Researcher: What is the target, and where does the binder sit on it?

Modeller: It is a DUF503 domain-containing protein. The site lies mainly along beta strands that mix acidic and aromatic side chains, and a 79-residue minibinder meets it with two helices and the loop between them. All structures and binding outcomes here come from a model's predictions, not from measurement.

Researcher: The target sequence is: MALARMIVELRIPEAHSLKDRRQVVRSLKDRLRHGFNVSVAELDEAVLWQSATIGLVAISRSRDYLRGEMEIVEQAVTRMTDELGAVIEDCWWEFIEADANPDTGANPDTDPDTADQA

The starting binder is: NEEKSVTFEDEKGNTHTIPFEVDASGEHSLIGEELSLDEARELLALARQARSQADHGSEQFANLIGAIAAIKTYLKANQ

Predicted starting complex, target first:
Amino acid sequence: MALARMIVELRIPEAHSLKDRRQVVRSLKDRLRHGFNVSVAELDEAVLWQSATIGLVAISRSRDYLRGEMEIVEQAVTRMTDELGAVIEDCWWEFIEADANPDTGANPDTDPDTADQA
Amino acid sequence: NEEKSVTFEDEKGNTHTIPFEVDASGEHSLIGEELSLDEARELLALARQARSQADHGSEQFANLIGAIAAIKTYLKANQ
């Protein structure tokens, strides 16, 4: 099993209101959800008119397939943001380690004194 | 706080090392030297370029993400 996340940091220089911003963010999220098998969310703590941070996640059986998908999504994000009148400030993705999973006791044993691995 | 660092070469062959730390809440910050705002912006650009060349599944890539976050925090605090 392979997992990946992508972070898209946008500037929206033409946004003159929260409504203008919302239309761009919603449109990008909708295009990504319709074009790809991804879960998409807005990640902003504080909402400013001219900036937005979008996150997405994808899952696949194959790491190689997921890499290809993320590359296609990244290219599509570039095109979609240009069409929406936004500017990409930063866009990157990474694989997520799937089996680092503290299921029951969320801070059980692993880390207190194993910091010497870091 | 967990201390980390990342080392990479730029296109001219110069080596850069960015030490940073992650606190218990997950906040990233730079360790050590004071940087001017111009130096921090240049380092940010270099780190982003190095990230673009690293393997997306590598420890190098993950450390560059952390270093970039620390530089952004520094710029935000000093602007």

What holds them together?

Modeller: On binder helix 1, R48 and R51 form salt bridges with target D90, and R51 also rests against target W92. The binder's loop residue H56 lies on target W93. On helix 2, F61 touches target W93 and E94, I65 sits against target W92 and E94, and K72 pairs with target E9 and D90.

Researcher: Taking that as the working design, what does the binder edit R51M do?

Modeller: Computed binding goes down sharply. Arginine on helix 1 pairs with target D90 and leans on W92, whereas the mutant has no reliable placement. Methionine keeps a long, flexible chain but has no charge, so the missing salt bridge is a likely cause.

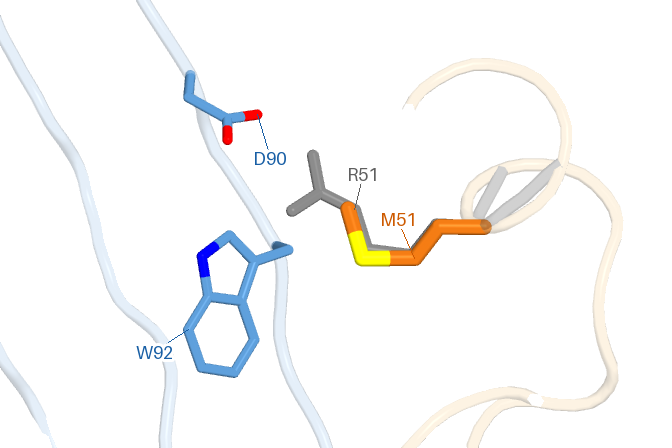
R51M overlaid on the earlier pose near target D90 and W92, with the old side chain gray, the new one orange and target residues blue. In every panel, a dashed line is a polar contact in that particular model; the text goes by what most predictions agree on, which may be fewer bonds.

Researcher: What about F61H, on helix 2?

Modeller: It is predicted to be advantageous, and it enters the working design. Phenylalanine touches target W93 and E94, while histidine keeps only E94. A smaller, polar ring may be a better neighbour for that acidic side chain.

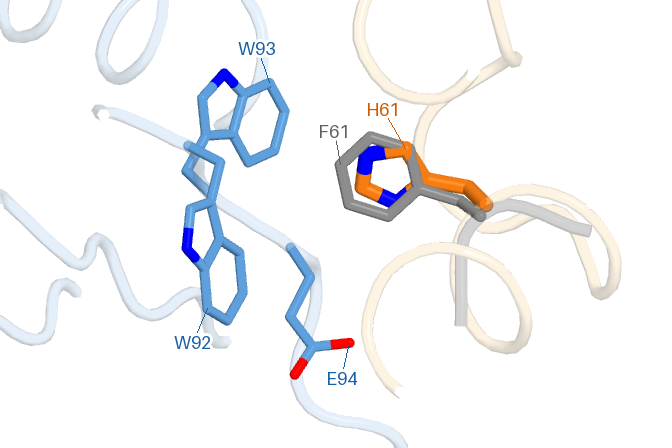
F61H beside target W92, W93 and E94.

Researcher: And K72H, further along that helix?

Modeller: Predicted affinity is much lower, so K72 stays. Lysine bridges to target E9 and D90, but with histidine the complex becomes uncertain. Being shorter and mostly neutral, histidine probably cannot serve those carboxylates.

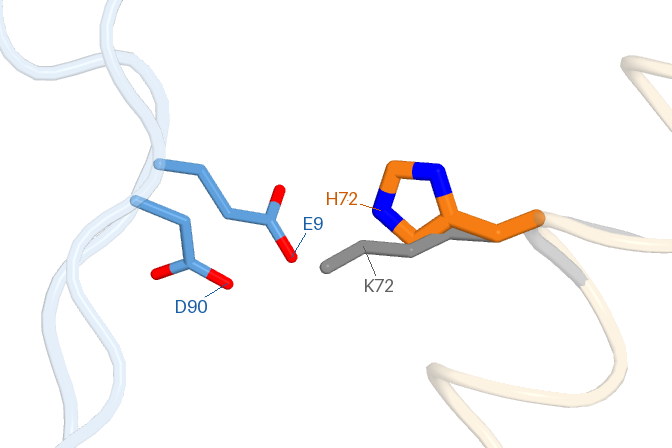
K72H overlaid on the earlier pose, with target E9 and D90.

Researcher: How does S52K fare on helix 1?

Modeller: It is predicted to be tolerated, with essentially no change, and is not carried forward. Neither serine nor lysine holds a lasting contact with the target.

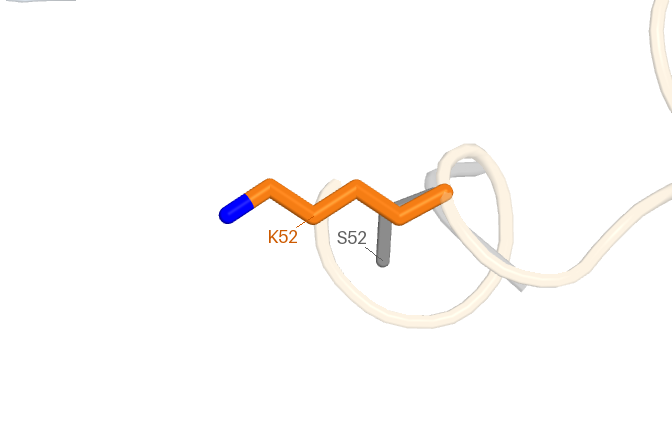
S52K, with no target residue close enough to draw.

Researcher: What happens with L46K, on the same helix?

Modeller: Computed binding goes up, and the working design becomes L46K/F61H. Neither side chain engages the target consistently, so contacts do not explain the gain. Extra positive charge might complement the acidic site from a distance.

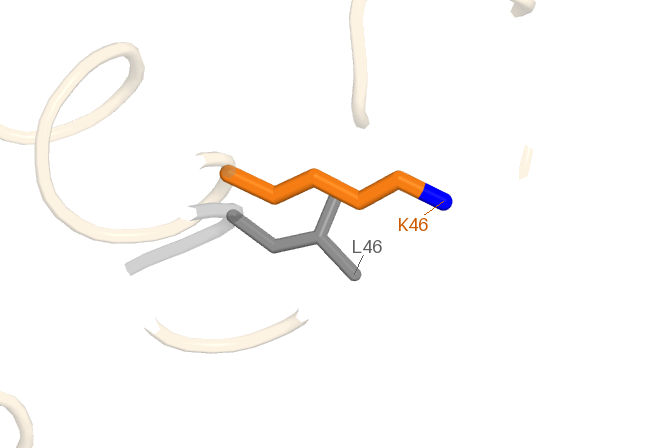
L46K, with no target residue within drawing range.

Researcher: In the loop, what does H56S do?

Modeller: It is computed to be strongly unfavorable. In the working design, H56 hydrogen-bonds to target W93, including its backbone, and nestles against W93 and F95. The mutant has no dependable pose. Serine can form hydrogen bonds, but it likely lacks the reach and flat surface needed here.

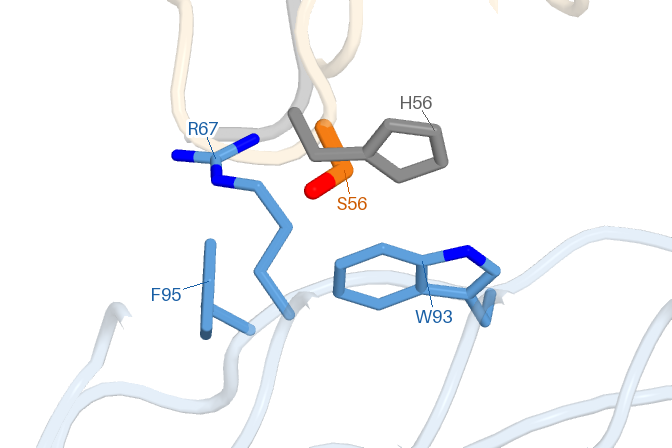
H56S placed on the earlier pose, near target R67, W93 and F95.

Researcher: And an aromatic ring on helix 1, R51F?

Modeller: That is predicted to be very damaging. Arginine's contacts with target D90 and W92 give way to an uncertain arrangement. Phenylalanine could in principle stack on tryptophan, but it cannot pair with aspartate, which suggests that hydrophobic contact alone is insufficient.

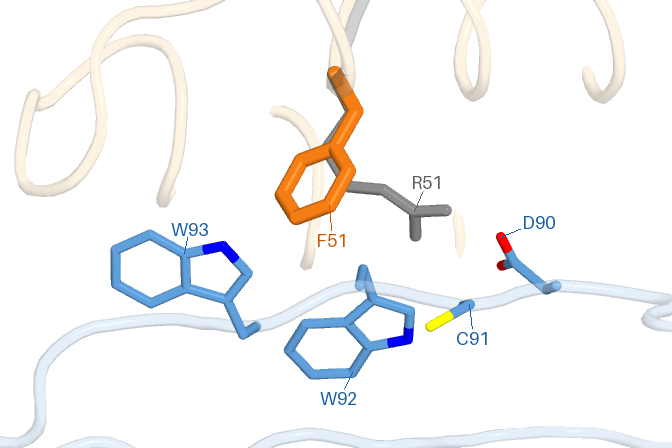
R51F set on the earlier pose, beside target D90, C91, W92 and W93.

Researcher: What does the loop edit G57S give?

Modeller: Much lower predicted affinity. Glycine only grazes target R63 and F95, while serine presses against F95. Binder K72 gains a salt bridge with target D90, but binder R48 loses one with target E9, and H56 loses its hydrogen bond to the target's W93 backbone. Even a small side chain seems to disturb how the loop sits.

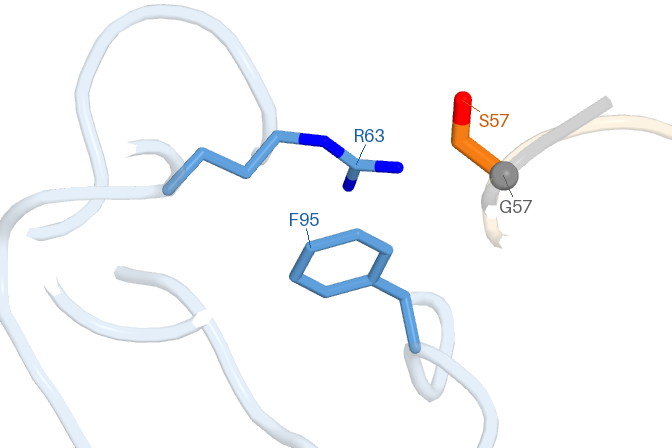
G57S next to target R63 and F95.

Researcher: What about reversing a charge with R51D?

Modeller: Computed binding goes far down. The mutant cannot be placed with confidence. Where arginine pairs with target D90 and covers W92, aspartate offers a short, negative side chain that D90 would be expected to repel.

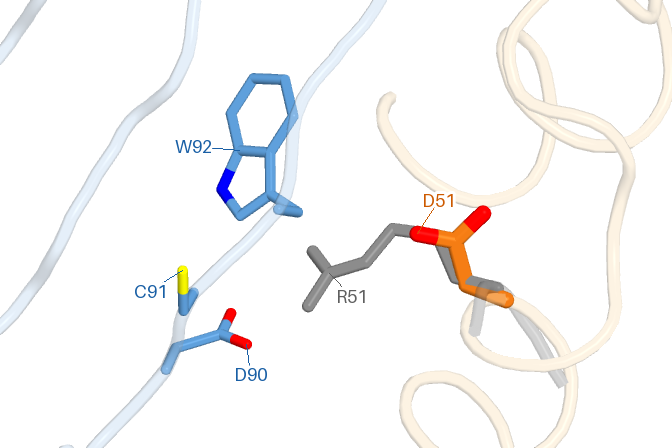
R51D overlaid on the earlier pose, with target D90, C91 and W92.

Researcher: And H61E, back on helix 2?

Modeller: It is computed to be highly unfavorable, so H61 remains. Histidine lies against target E94, and the glutamate mutant finds no convincing pose. Both phenylalanine and histidine are accommodated here, so placing one acid beside another is a plausible problem, as is losing the ring.

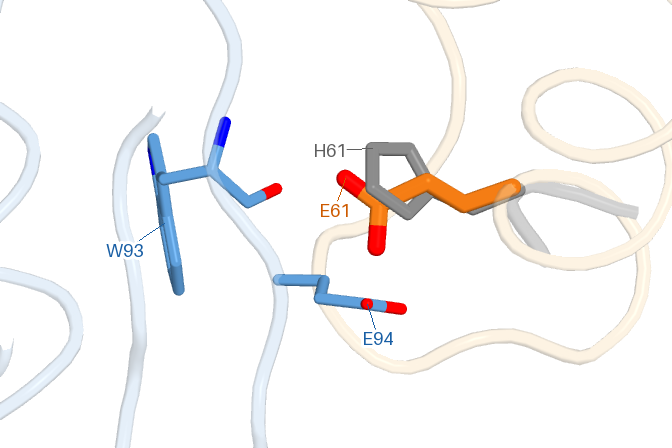
H61E placed on the earlier pose, near target W93 and E94.

Researcher: How does R51K compare with the working design?

Modeller: Its predicted affinity is far lower. The binder adopts a different pose, with lysine bridging to target E9 and E89 in place of arginine's contacts with D90 and W92. Positive charge alone appears insufficient. Together with the other substitutions here, this points to arginine's broad, flat guanidinium group, which can pair with an acid while lying against a ring.

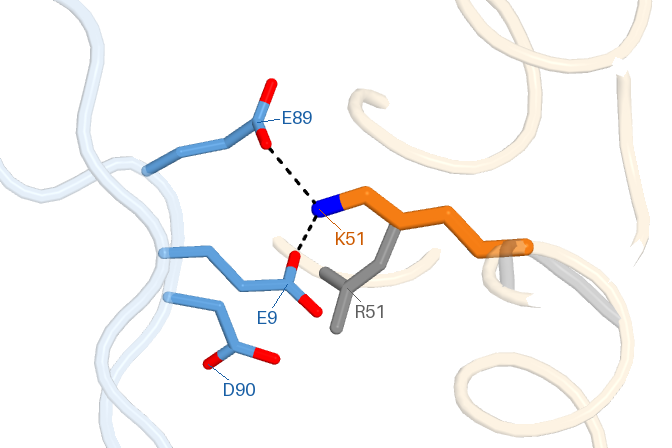
R51K with the old binder overlaid on the new pose, showing target E9, E89 and D90.

Researcher: What is the result for G57Y?

Modeller: The edit is predicted to be severely damaging. Glycine just brushes target R63 and F95, and with tyrosine no trustworthy pose emerges. The loop may lack room for a ring, or may need a backbone shape that glycine adopts most easily.

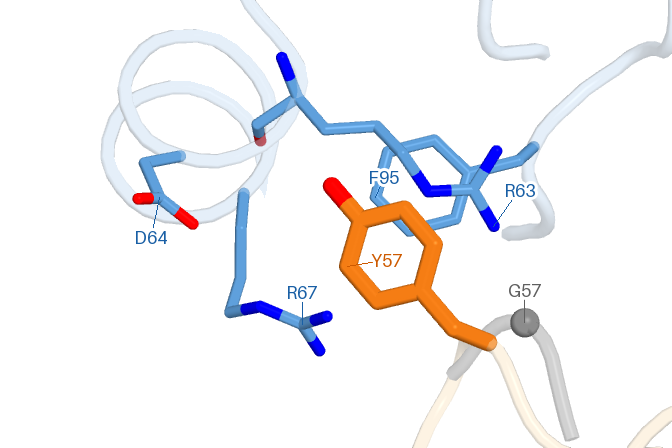
G57Y set on the earlier pose, among target R63, D64, R67 and F95.

Researcher: What does S52K do in the L46K/F61H background?

Modeller: Here it is computed to be favorable, making the working design L46K/S52K/F61H. Again, neither serine nor lysine has a persistent target contact, so the reason is unclear. Only L46K distinguishes this mutant from the earlier S52K one. The added charges may act together, or the difference may reflect variation between predictions.

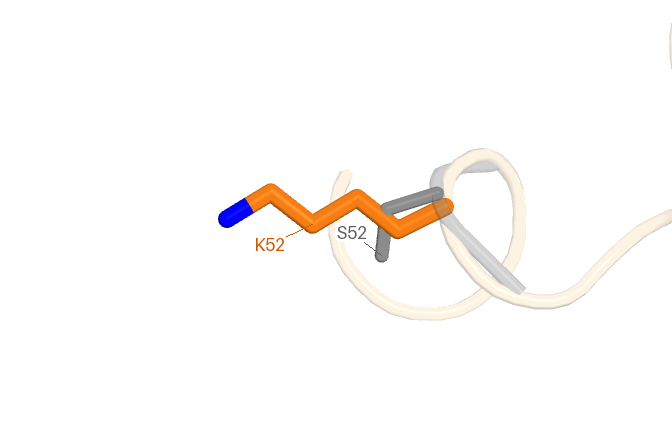
S52K, with no target residue near enough to show.

Researcher: And I65F, on helix 2?

Modeller: Computed binding goes down steeply. Isoleucine fits against target W92 and E94, while the mutant's placement is unreliable. Both side chains are hydrophobic, so the larger, rigid ring probably has an unsuitable shape for this spot.

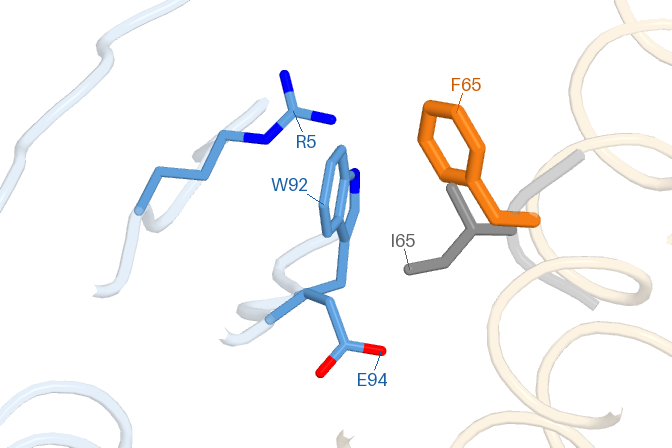
I65F near target R5, W92 and E94.

Researcher: What about H56L in the loop?

Modeller: Predicted affinity is much lower. H56 now has a hydrogen bond from its backbone to target R67, along with its bonds to W93 and its packing against W93 and F95. Leucine yields no settled pose. It supplies bulk, but its side chain cannot hydrogen-bond, which likely matters here.

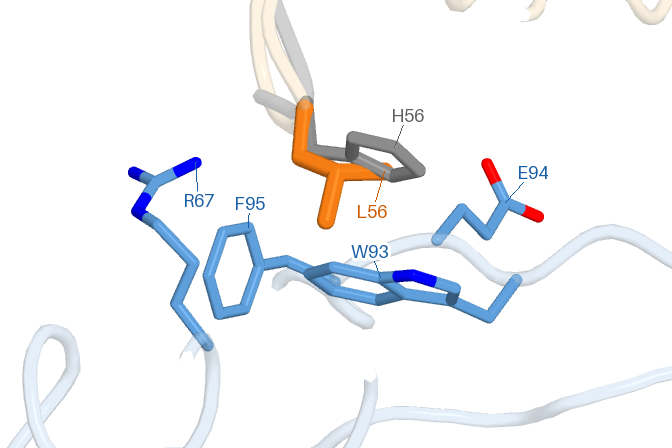
H56L overlaid on the earlier pose, with target R67, W93, E94 and F95.

Researcher: And H56Y?

Modeller: It is predicted to be very damaging too. Histidine's network with target R67, W93 and F95 gives way to an ill-defined complex. Tyrosine has a ring and a polar group, but it is longer and holds that group elsewhere. With serine and leucine also disfavored, the position seems to need histidine's particular size and hydrogen-bond geometry.

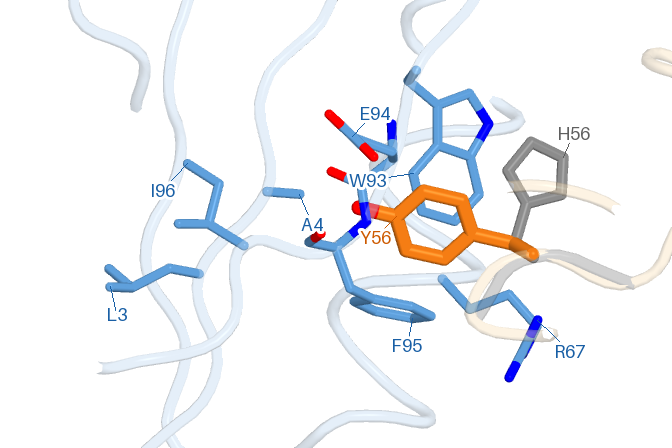
H56Y placed on the earlier pose, among target L3, A4, R67, W93, E94, F95 and I96.

Researcher: What does G57I do, next door?

Modeller: It is computed to be strongly unfavorable, and glycine stays. In place of glycine's light touch on target R63 and F95, there is no credible pose. Branched isoleucine adds bulk and restricts the backbone, consistent with the crowding or loop strain inferred for serine and tyrosine.

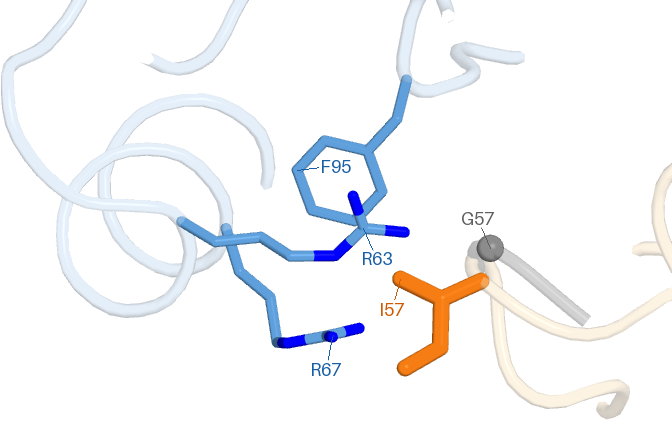
G57I set on the earlier pose, beside target R63, R67 and F95.

Researcher: Which design comes out best overall?

Modeller: L46K/S52K/F61H, with far higher predicted affinity than the start and a confidently modelled interface. Its sequence is: NEEKSVTFEDEKGNTHTIPFEVDASGEHSLIGEELSLDEARELLAKARQARKQADHGSEQHANLIGAIAAIKTYLKANQ

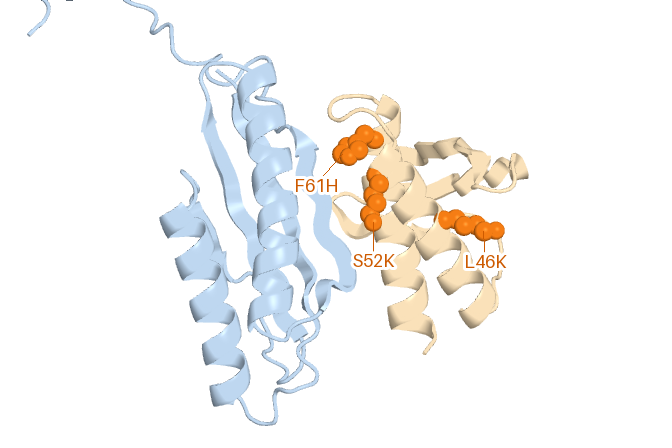
The whole final complex, with the target pale blue, the binder pale orange and the side chains changed by L46K/S52K/F61H as orange spheres.

Researcher: So what does this target want from a binder?

Modeller: The predictions favor long, positive side chains facing the target's acids: binder R48 and R51 at target D90, and binder K72 at target E9. Position 51, which also lies on target W92, prefers arginine even over lysine, while R48's role rests on its contacts alone.

In the binder's loop, they favor H56 for hydrogen bonding and packing around target W93 and F95, followed by glycine at 57. On helix 2, they favor histidine at 61 beside target E94, and isoleucine at 65 against target W92 and E94. Lysines at binder positions 46 and 52 improve computed binding without steady contacts, the latter only with K46 already present.

They argue against replacing R51 or H56, shortening and neutralizing K72, putting acids opposite target D90 or E94, adding a side chain at binder position 57, or introducing a bulky ring at 65.